# Tuning a minibinder against a DUF523 protein

The target is a DUF523 domain-containing protein from Bacilli, possibly a single domain of it.

Target sequence: MILVSSCLAGLEVRYNGSHSLDNRIQKLLQENRAITVCPELLGGFLTPREPAEIVGGDGEDVLDGKAKVVEKSGRDVTELYIKGAYHTLRKAQEVNATIIVLKEYSPSCGSAVIYNGEFKAKKVVGNGVTTALLKRNGLRVISEEKLTDILDEII

Starting binder, 63 residues: QRHYSAEERARLKDELYPEMLRLNNAVYRLQMGEGPPDQARLRYLKDRFAAAMARYDEVFNAQ

A model of the two together, with the target as the first chain:
Amino acid sequence: MILVSSCLAGLEVRYNGSHSLDNRIQKLLQENRAITVCPELLGGFLTPREPAEIVGGDGEDVLDGKAKVVEKSGRDVTELYIKGAYHTLRKAQEVNATIIVLKEYSPSCGSAVIYNGEFKAKKVVGNGVTTALLKRNGLRVISEEKLTDILDEII
Amino acid sequence: QRHYSAEERARLKDELYPEMLRLNNAVYRLQMGEGPPDQARLRYLKDRFAAAMARYDEVFNAQ
Repeated sequence: MILVSSCLAGLEVRYNGSHSLDNRIQKLLQENRAITVCPELLGGFLTPREPAEIVGGDGEDVLDGKAKVVEKSGRDVTELYIKGAYHTLRKAQEVNATIIVLKEYSPSCGSAVIYNGEFKAKKVVGNGVTTALLKRNGLRVISEEKLTDILDEII
Repeated sequence: QRHYSAEERARLKDELYPEMLRLNNAVYRLQMGEGPPDQARLRYLKDRFAAAMARYDEVFNAQ
């Protein structure tokens, strides 16, 4: 079973601009080989929501209590992001997920790169909160940018 | 309520998640409309979402 970010599976899967990617994900969903998840929705966030970035590190540091997730207005949303991460982990465990495909750059879902907490569109190497938690639990997390690599393994 | 089996918890969450997603989409559509959104409708949808989220959290914490 593959977990796919809701941004990748439905009306939001347009990030990479590929219609063929949409078709392959849609086929997996139709065959019950993939399901969708949205860690931010599971954290209690609605759309639209205020942009948030990790301040003081990355998702590993958030889980360790050394960093925070902060909205641009200054609201501390750390506990909500951690909650969403744990809901996502439990879902991955319940469906025996082998691969989780998440959106890059998000403070929750970034699998290689996140924003640096200055709210200036600057990026750094690091994991989002959900990605960090999943990896700590031995789960394979990839970005949507590497999805083609895993489709050869699945199919 | 810790009497839920693992299967019941998973089933209940699988029922709640699509509702949460539907409510989020309804909130988004209302806010994408022209002019200020109907505040009573927006509050109703947000309250429905908060209730579904609270139930999801409850089922999660019941193990």

Nothing here was measured: every structure and outcome is a computed prediction.

Trial 1. Does D14W+N24Q+Q31M+D57Y make the starting binder, our first template, stickier to the target? Result: No, it is predicted to be far less sticky. In the template, D14 and D57 form salt bridges with the target's K91 and K83, N24 hydrogen-bonds to target T47, and Q31 rests on target P48. The variant has no reliable pose. Removing the acids that meet those lysines is a plausible cause, but the substitutions cannot be judged separately.

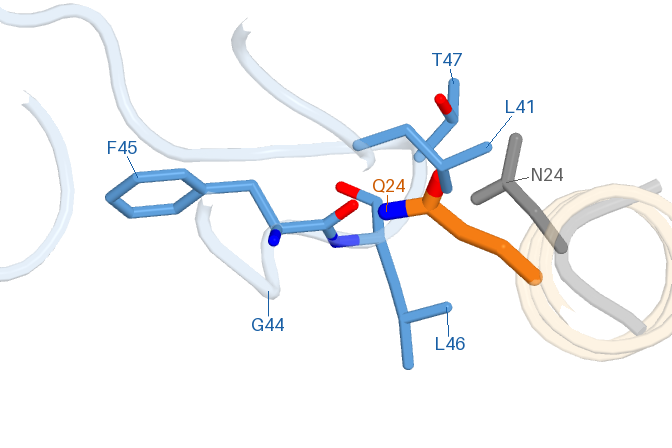
N24Q overlaid on the earlier pose near target L41, L46 and T47, with the old side chain gray, the new one orange and target residues blue. The close-ups each come from a single predicted structure, whose polar contacts are dashed; only those that persist from model to model count as bonds in the text.

Trial 2. Does Y17F bring about stronger binding than the template's? Result: No, predicted binding weakens sharply. Y17, on the binder's first helix, lies against the target's V37, L41 and L42 and hydrogen-bonds to its S6 and the backbone of C38. Phenylalanine keeps the ring and lacks only the hydroxyl, yet the variant cannot be placed with confidence. The hydroxyl's bonds probably anchor the ring in this site.

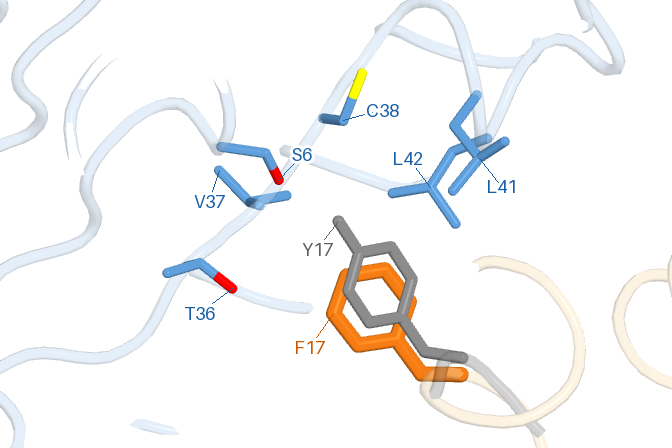
Y17F overlaid on the earlier pose near target S6, V37, C38, L41 and L42.

Trial 3. Would you keep the P18A variant or drop it? Result: Keep it; predicted binding improves. Neither residue makes lasting contact with the target, although the binder's nearby M20 now leans on target L41. Proline interrupts a helix's backbone hydrogen bonding while alanine suits it, so a more regular first helix may present its side chains better. This variant becomes the template.

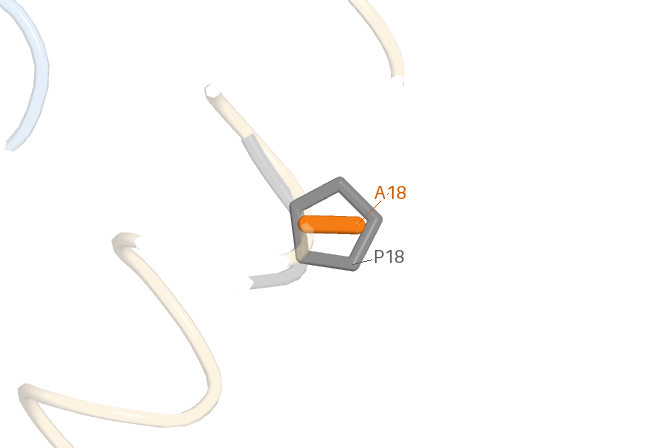
P18A, with no target residue close enough to be drawn.

Trial 4. Does the M20F+L21F+Y56K+F60L variant outperform the template at binding? Result: No, it is predicted to underperform badly. The template's M20 and L21 both sit against target L41, while Y56 and F60, on the second helix, cover the target's L42, Y86, H87 and R90. No dependable pose emerges for the variant. Crowding around L41, the loss of the second helix's rings, or both could be responsible.

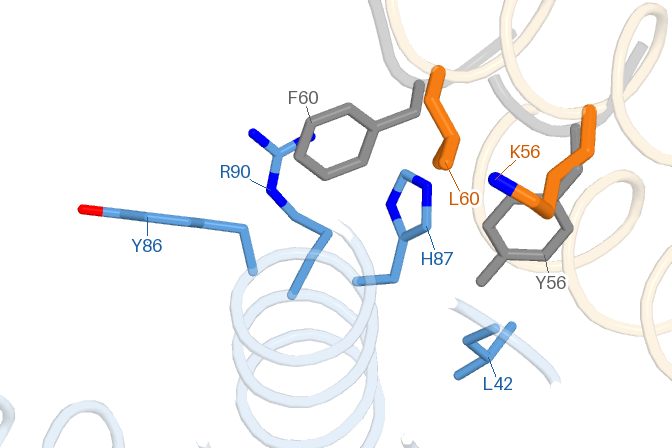
Y56K and F60L overlaid on the earlier pose near target L42, Y86, H87 and R90.

Trial 5. Does K13E+F49Y+M53Q+D57N weaken the interaction between binder and target? Result: Yes, the predicted interaction is much weaker. E13 gains a salt bridge with target R90 but sits near the like-charged E94, K13's former partner. Y49 and Q53 add hydrogen bonds to the target backbone, though Q53 gives up methionine's packing on target L42. N57 keeps the bond to target H87 but loses the salt bridge with K83. The new hydrogen bonds apparently do not repay the lost packing and charge pairing.

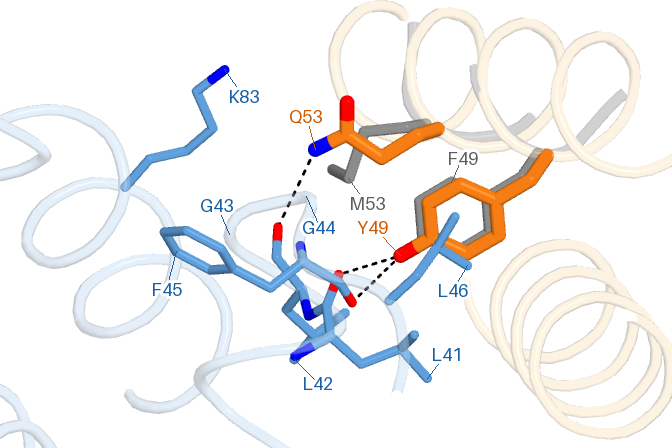
F49Y and M53Q beside target L41, L42, G44, F45 and L46.

Trial 6. Good or bad for binding: Q31E? Result: Neither good nor bad, by the prediction. The template's Q31 only grazes the target's T47 and P48, and glutamate settles against P48. The side chains are similar in shape and the new charge finds no partner, which may explain why so little changes. The template keeps Q31.

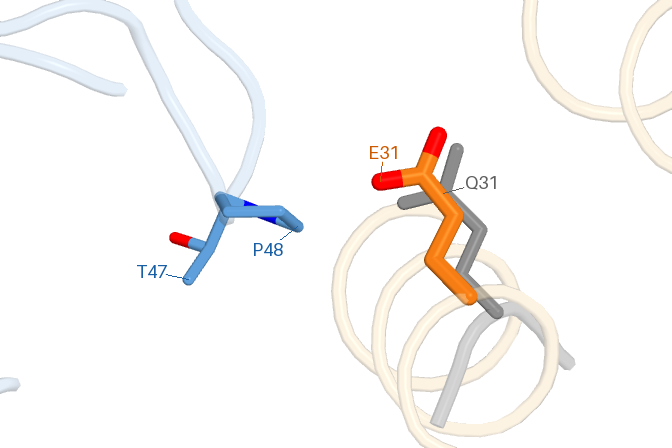
Q31E beside target T47 and P48.

Trial 7. Does R9A+A10I+L21M+Q31E make this binder stickier to the target? Result: Yes, it is predicted to be stickier. Position 9 has no stable contact before or after. I10 presses against target E94, which alanine hardly reached, and M21 keeps leucine's contact with target L41 while extending to S6. E31 meets target P48, and the binder's Q63 gains a hydrogen bond to E94. Fuller packing may help, but no one substitution can take the credit, and Q31E alone was neutral. All four enter the template.

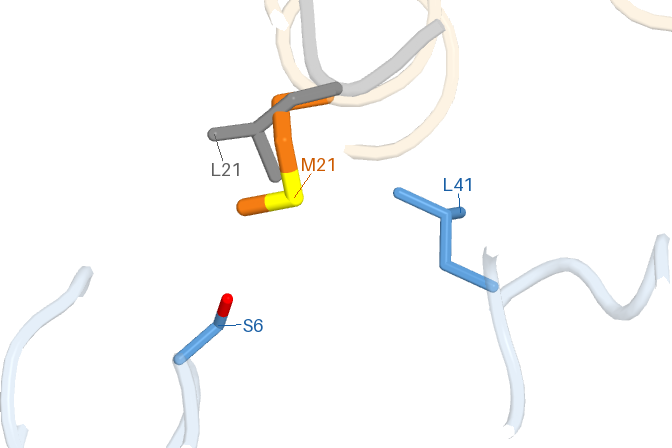
L21M beside target S6 and L41.

Trial 8. Does M21Q bring about stronger binding than the template's? Result: No; predicted binding roughly matches it. Glutamine still lies against target L41 but loses methionine's contact with S6. This suggests that reaching S6 matters little here, and that a flexible polar side chain can cover L41 adequately. M21 stays.

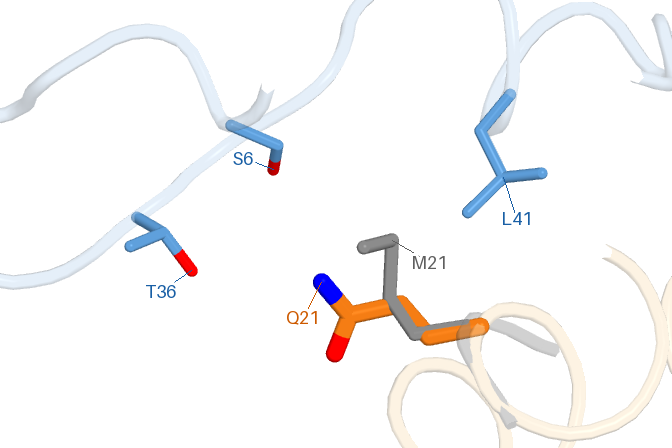
M21Q beside target S6, T36 and L41.

Trial 9. Would you keep the F60V variant or drop it? Result: Drop it; predicted binding suffers. The binder's F60 spreads across Y86, H87 and R90 on a target helix, whereas valine reaches only H87 and R90. The binder's Q63 also loses its hydrogen bonds to target R90 and E94. A short, branched side chain probably covers this surface less well than a ring, and valine is less suited to a helix.

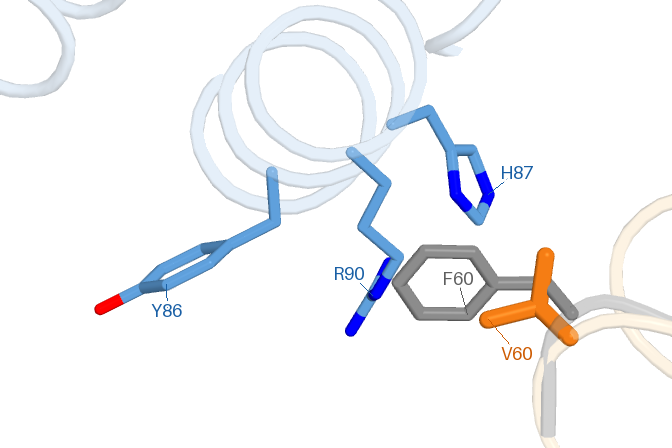
F60V beside target Y86, H87 and R90.

Trial 10. Does the Y17S+R29Q+E31L+D57A variant outperform the template at binding? Result: No, it is predicted to fall far short. The template's R29 has no regular partner and E31 touches target P48, but Y17 and D57 are closely engaged. Serine is probably too short to reach the target's S6 and C38 as tyrosine does, and alanine cannot form a salt bridge with K83. These are the likeliest suspects, though the variant's pose is too uncertain to check.

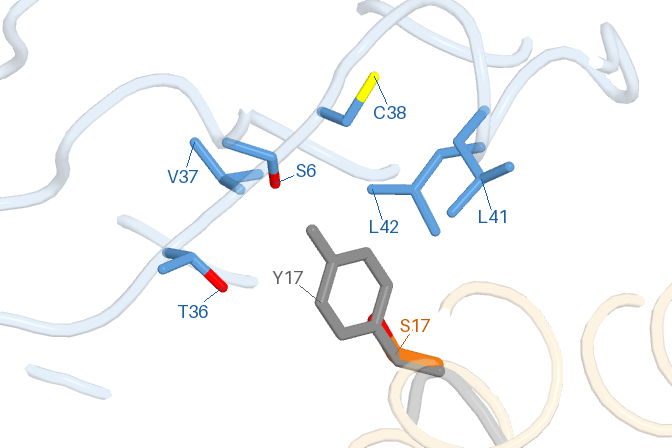
Y17S overlaid on the earlier pose near target S6, V37, C38, L41 and L42.

Trial 11. Does I10K weaken the interaction between binder and target? Result: No, the predicted interaction is essentially unaffected. Lysine packs against target E94 as isoleucine does, without forming a salt bridge. It also brings a positive charge near target K91, and the binder's Q63 loses its bond to E94. Neither change seems costly, so position 10 looks tolerant. The template retains I10.

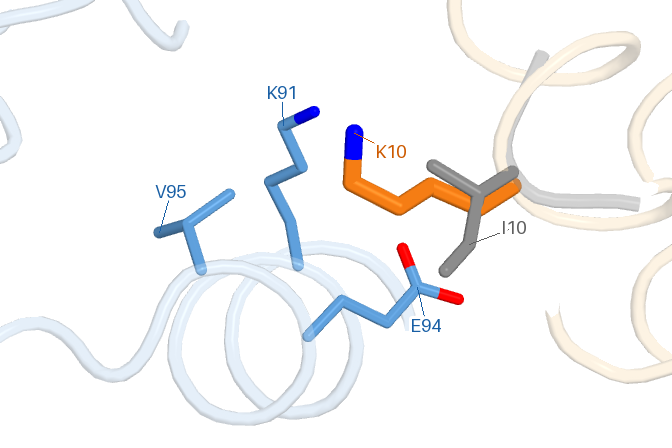
I10K beside target K91, E94 and V95.

Trial 12. Good or bad for binding: R29K? Result: Neither, according to the prediction. Position 29, on the binder's first helix, has no sustained contact with the target as arginine or as lysine. Exchanging one long, positive side chain for another presumably leaves the interface undisturbed. R29 stays.

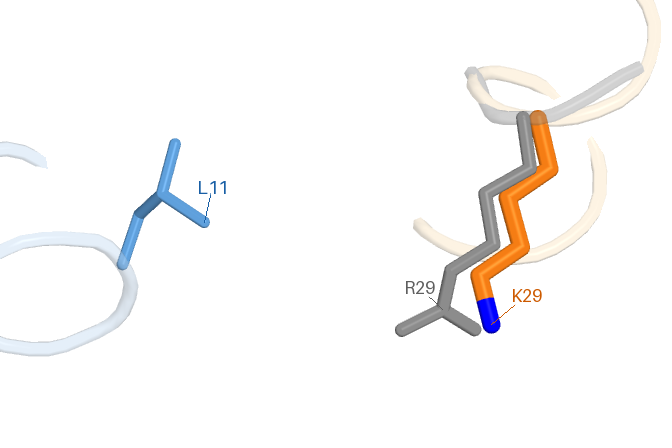
R29K with target L11 nearby.

Trial 13. Does I10R+N24Y+Y28G+E31Q make this binder stickier to the target? Result: No, it is predicted to be less sticky. R10 and Q31 preserve the contacts with target E94 and P48. Y24 lies against the target's L41, L46 and T47 but lacks asparagine's hydrogen bonds to T47, and G28 scarcely reaches T47, where tyrosine used to rest. The binder's Y17 also slips off target V37. A looser hold on the T47 loop is a reasonable explanation, and glycine may destabilize the helix too.

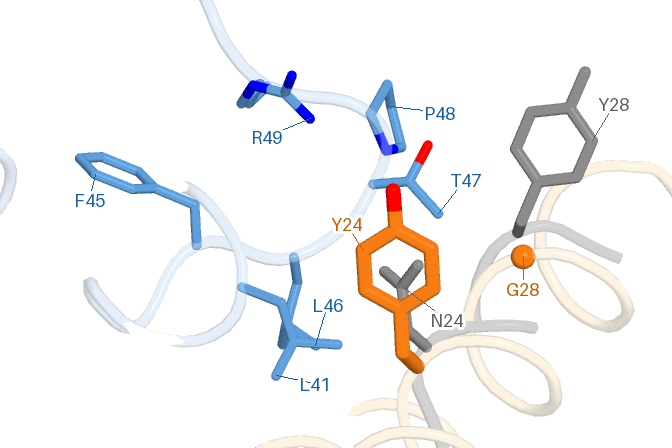
N24Y and Y28G beside target L41, L46, T47 and P48.

Trial 14. Does K13R+N25Y+F49Q+F60L bring about stronger binding than the template's? Result: No, predicted binding is far weaker. In the template, K13 pairs with target E94, N25 just brushes target L11, F49 covers target L41, G44 and L46, and F60 lies on the helix carrying H87. The variant finds no convincing pose. Arginine preserves the charge at 13, so losing both phenylalanine rings seems the likelier cause, though this trial does not isolate it.

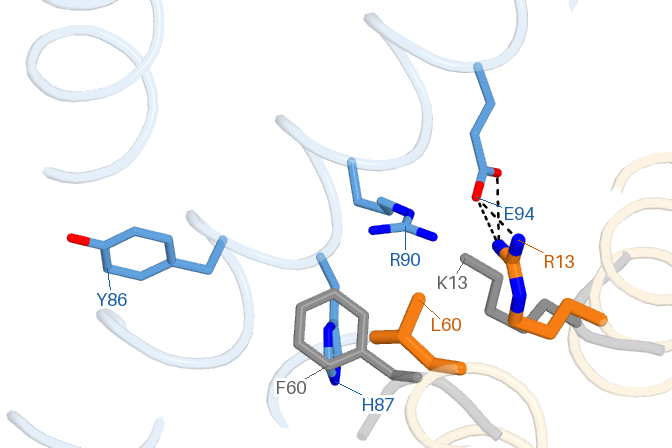
F60L and K13R beside target Y86, H87, R90 and E94.

Trial 15. Would you keep the N24Y+E31M+D47E+F49Y variant or drop it? Result: Drop it; predicted binding suffers heavily. Y24 retains only target L41, losing L46 and the hydrogen bonds to T47. M31 leaves target P48, the binder's Y28 leaves T47, and binder position 47 remains out of contact. Y49 bonds to the backbone of target L41 and F45 and keeps its packing, but this apparently cannot offset the first helix letting go of the loop.

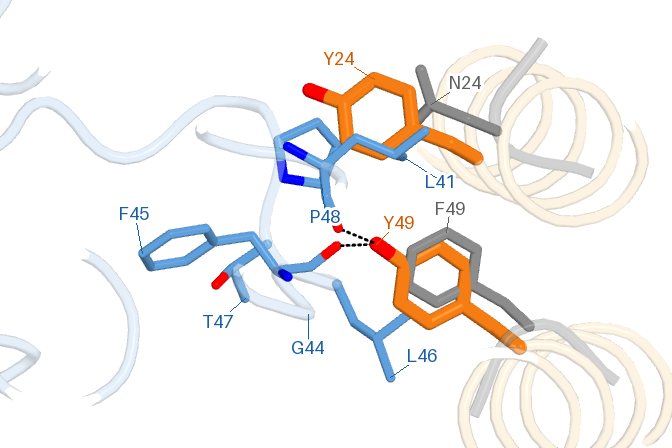
F49Y and N24Y beside target L41, F45, L46 and T47.

Trial 16. Does the K13Y+M20S+E31S+F49S variant outperform the template at binding? Result: No, it is predicted to underperform by a wide margin. Tyrosine cannot reproduce K13's salt bridge with target E94. Small, polar serines replace M20 and F49, which both cover target L41, and E31, which meets P48. With no trustworthy pose to inspect, the loss of nonpolar cover around L41 is only a likely contributor.

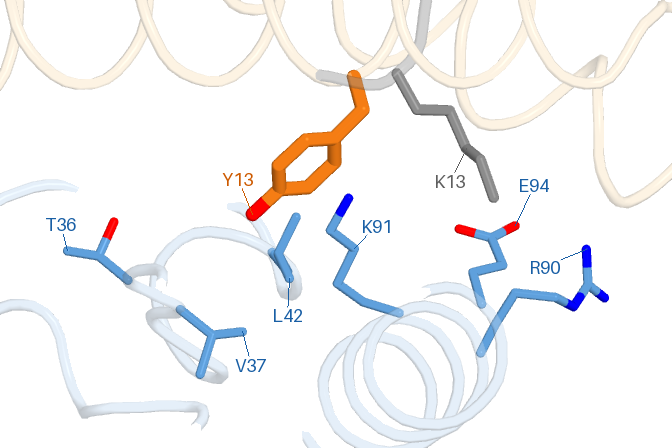
K13Y overlaid on the earlier pose near target R90, K91 and E94.

Trial 17. Does Y56L weaken the interaction between binder and target? Result: Yes, it is predicted to weaken it. The binder's Y56 spans target L42 and H87, while leucine reaches only H87. Elsewhere, the binder's F49 and M53 pick up target F45 and K83, but Y17 loses V37 and Q63 loses E94. The longer aromatic side chain seems to fill the space between two target helices better than leucine can.

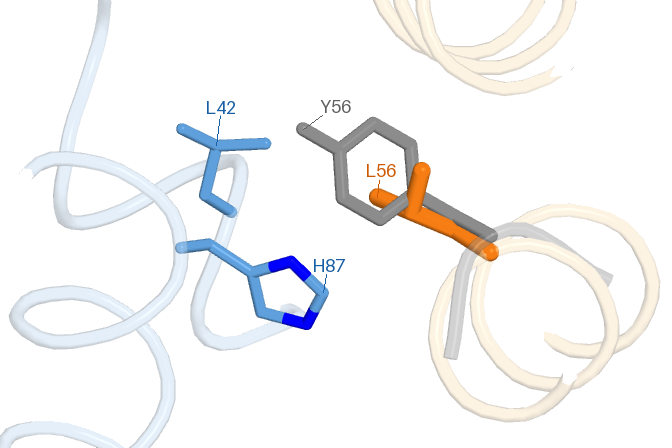
Y56L beside target L42 and H87.

Trial 18. Good or bad for binding: F60Y? Result: Neither; predicted binding is about the same. Tyrosine keeps the contacts with target H87 and R90 and loses the one with Y86. Valine lost that contact too and fared worse, so a broad ring at 60 probably matters more than touching Y86. The template keeps F60.

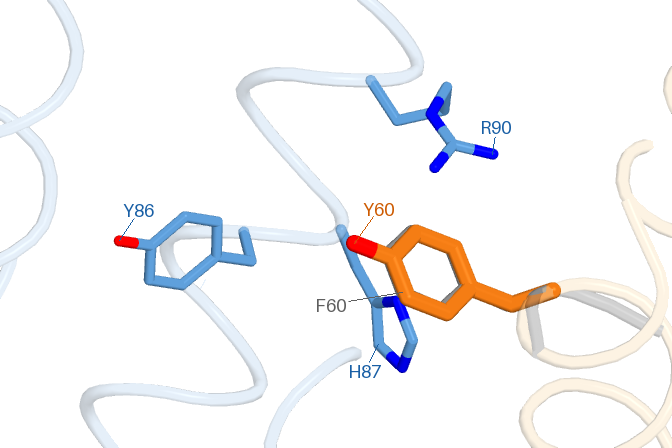
F60Y beside target Y86, H87 and R90.

Trial 19. Does Y28E+R29V+Y56H+F60R make this binder stickier to the target? Result: No, it is predicted to be much less sticky. The template's R29 makes no lasting contact, but Y28 rests on target T47, and Y56 and F60 flank target H87. The variant's placement is uncertain. Smaller or charged replacements may cover those surfaces poorly, and arginine at 60 could be repelled by target R90.

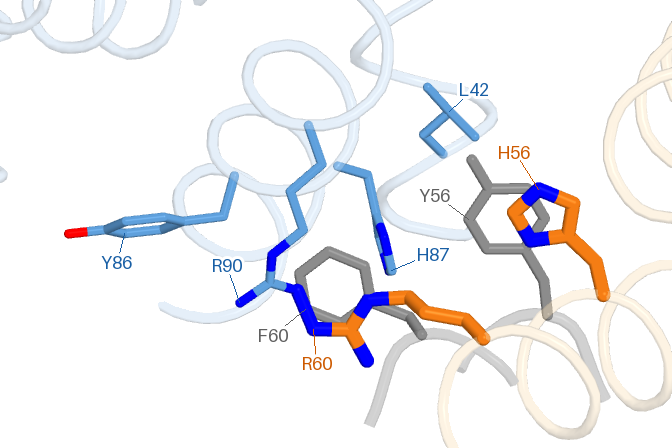
F60R and Y56H beside target L42, Y86, H87 and R90.

The best design overall comes from trial 7 and carries R9A+A10I+P18A+L21M+Q31E. It is predicted to bind far better than the starting binder, with a confidently modelled interface.

Final sequence: QRHYSAEEAIRLKDELYAEMMRLNNAVYRLEMGEGPPDQARLRYLKDRFAAAMARYDEVFNAQ

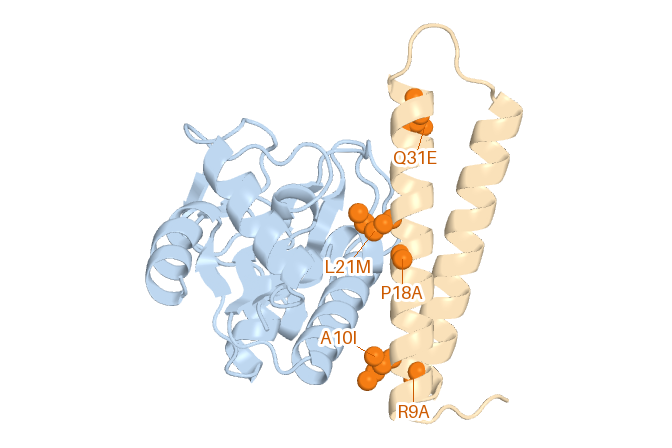
The whole final complex, with the target pale blue, the binder pale orange and the side chains that differ from the start as orange spheres.

So what does this target want? The predictions favor two helices that cover its nonpolar L41, L42 and L46, held in place by well-positioned polar groups. The clearest requirement is tyrosine at binder position 17, with its hydroxyl available to target S6 and the C38 backbone. On the second helix, they favor tyrosine over leucine at 56, and phenylalanine or tyrosine over valine at 60, against target H87 and R90. Alanine is preferred to proline at 18, probably for the sake of the helix.

Other preferences are less certain, because they rest on contacts and on substitutions made in groups. The favored designs keep nonpolar M20, F49 and M53 over the target's L41 to L46 stretch, and N24 and Y28 against its T47. They also match charges, with binder K13 facing target E94 and binder D14 and D57 facing target K91 and K83. There is more freedom at binder positions 10 (isoleucine or lysine), 21 (methionine or glutamine), 29 (arginine or lysine) and 31 (glutamine or glutamate).

The predictions argue against removing Y17's hydroxyl or shrinking the rings at 56 and 60. They also discourage giving up established packing, salt bridges or the hold on T47 in exchange for new backbone hydrogen bonds.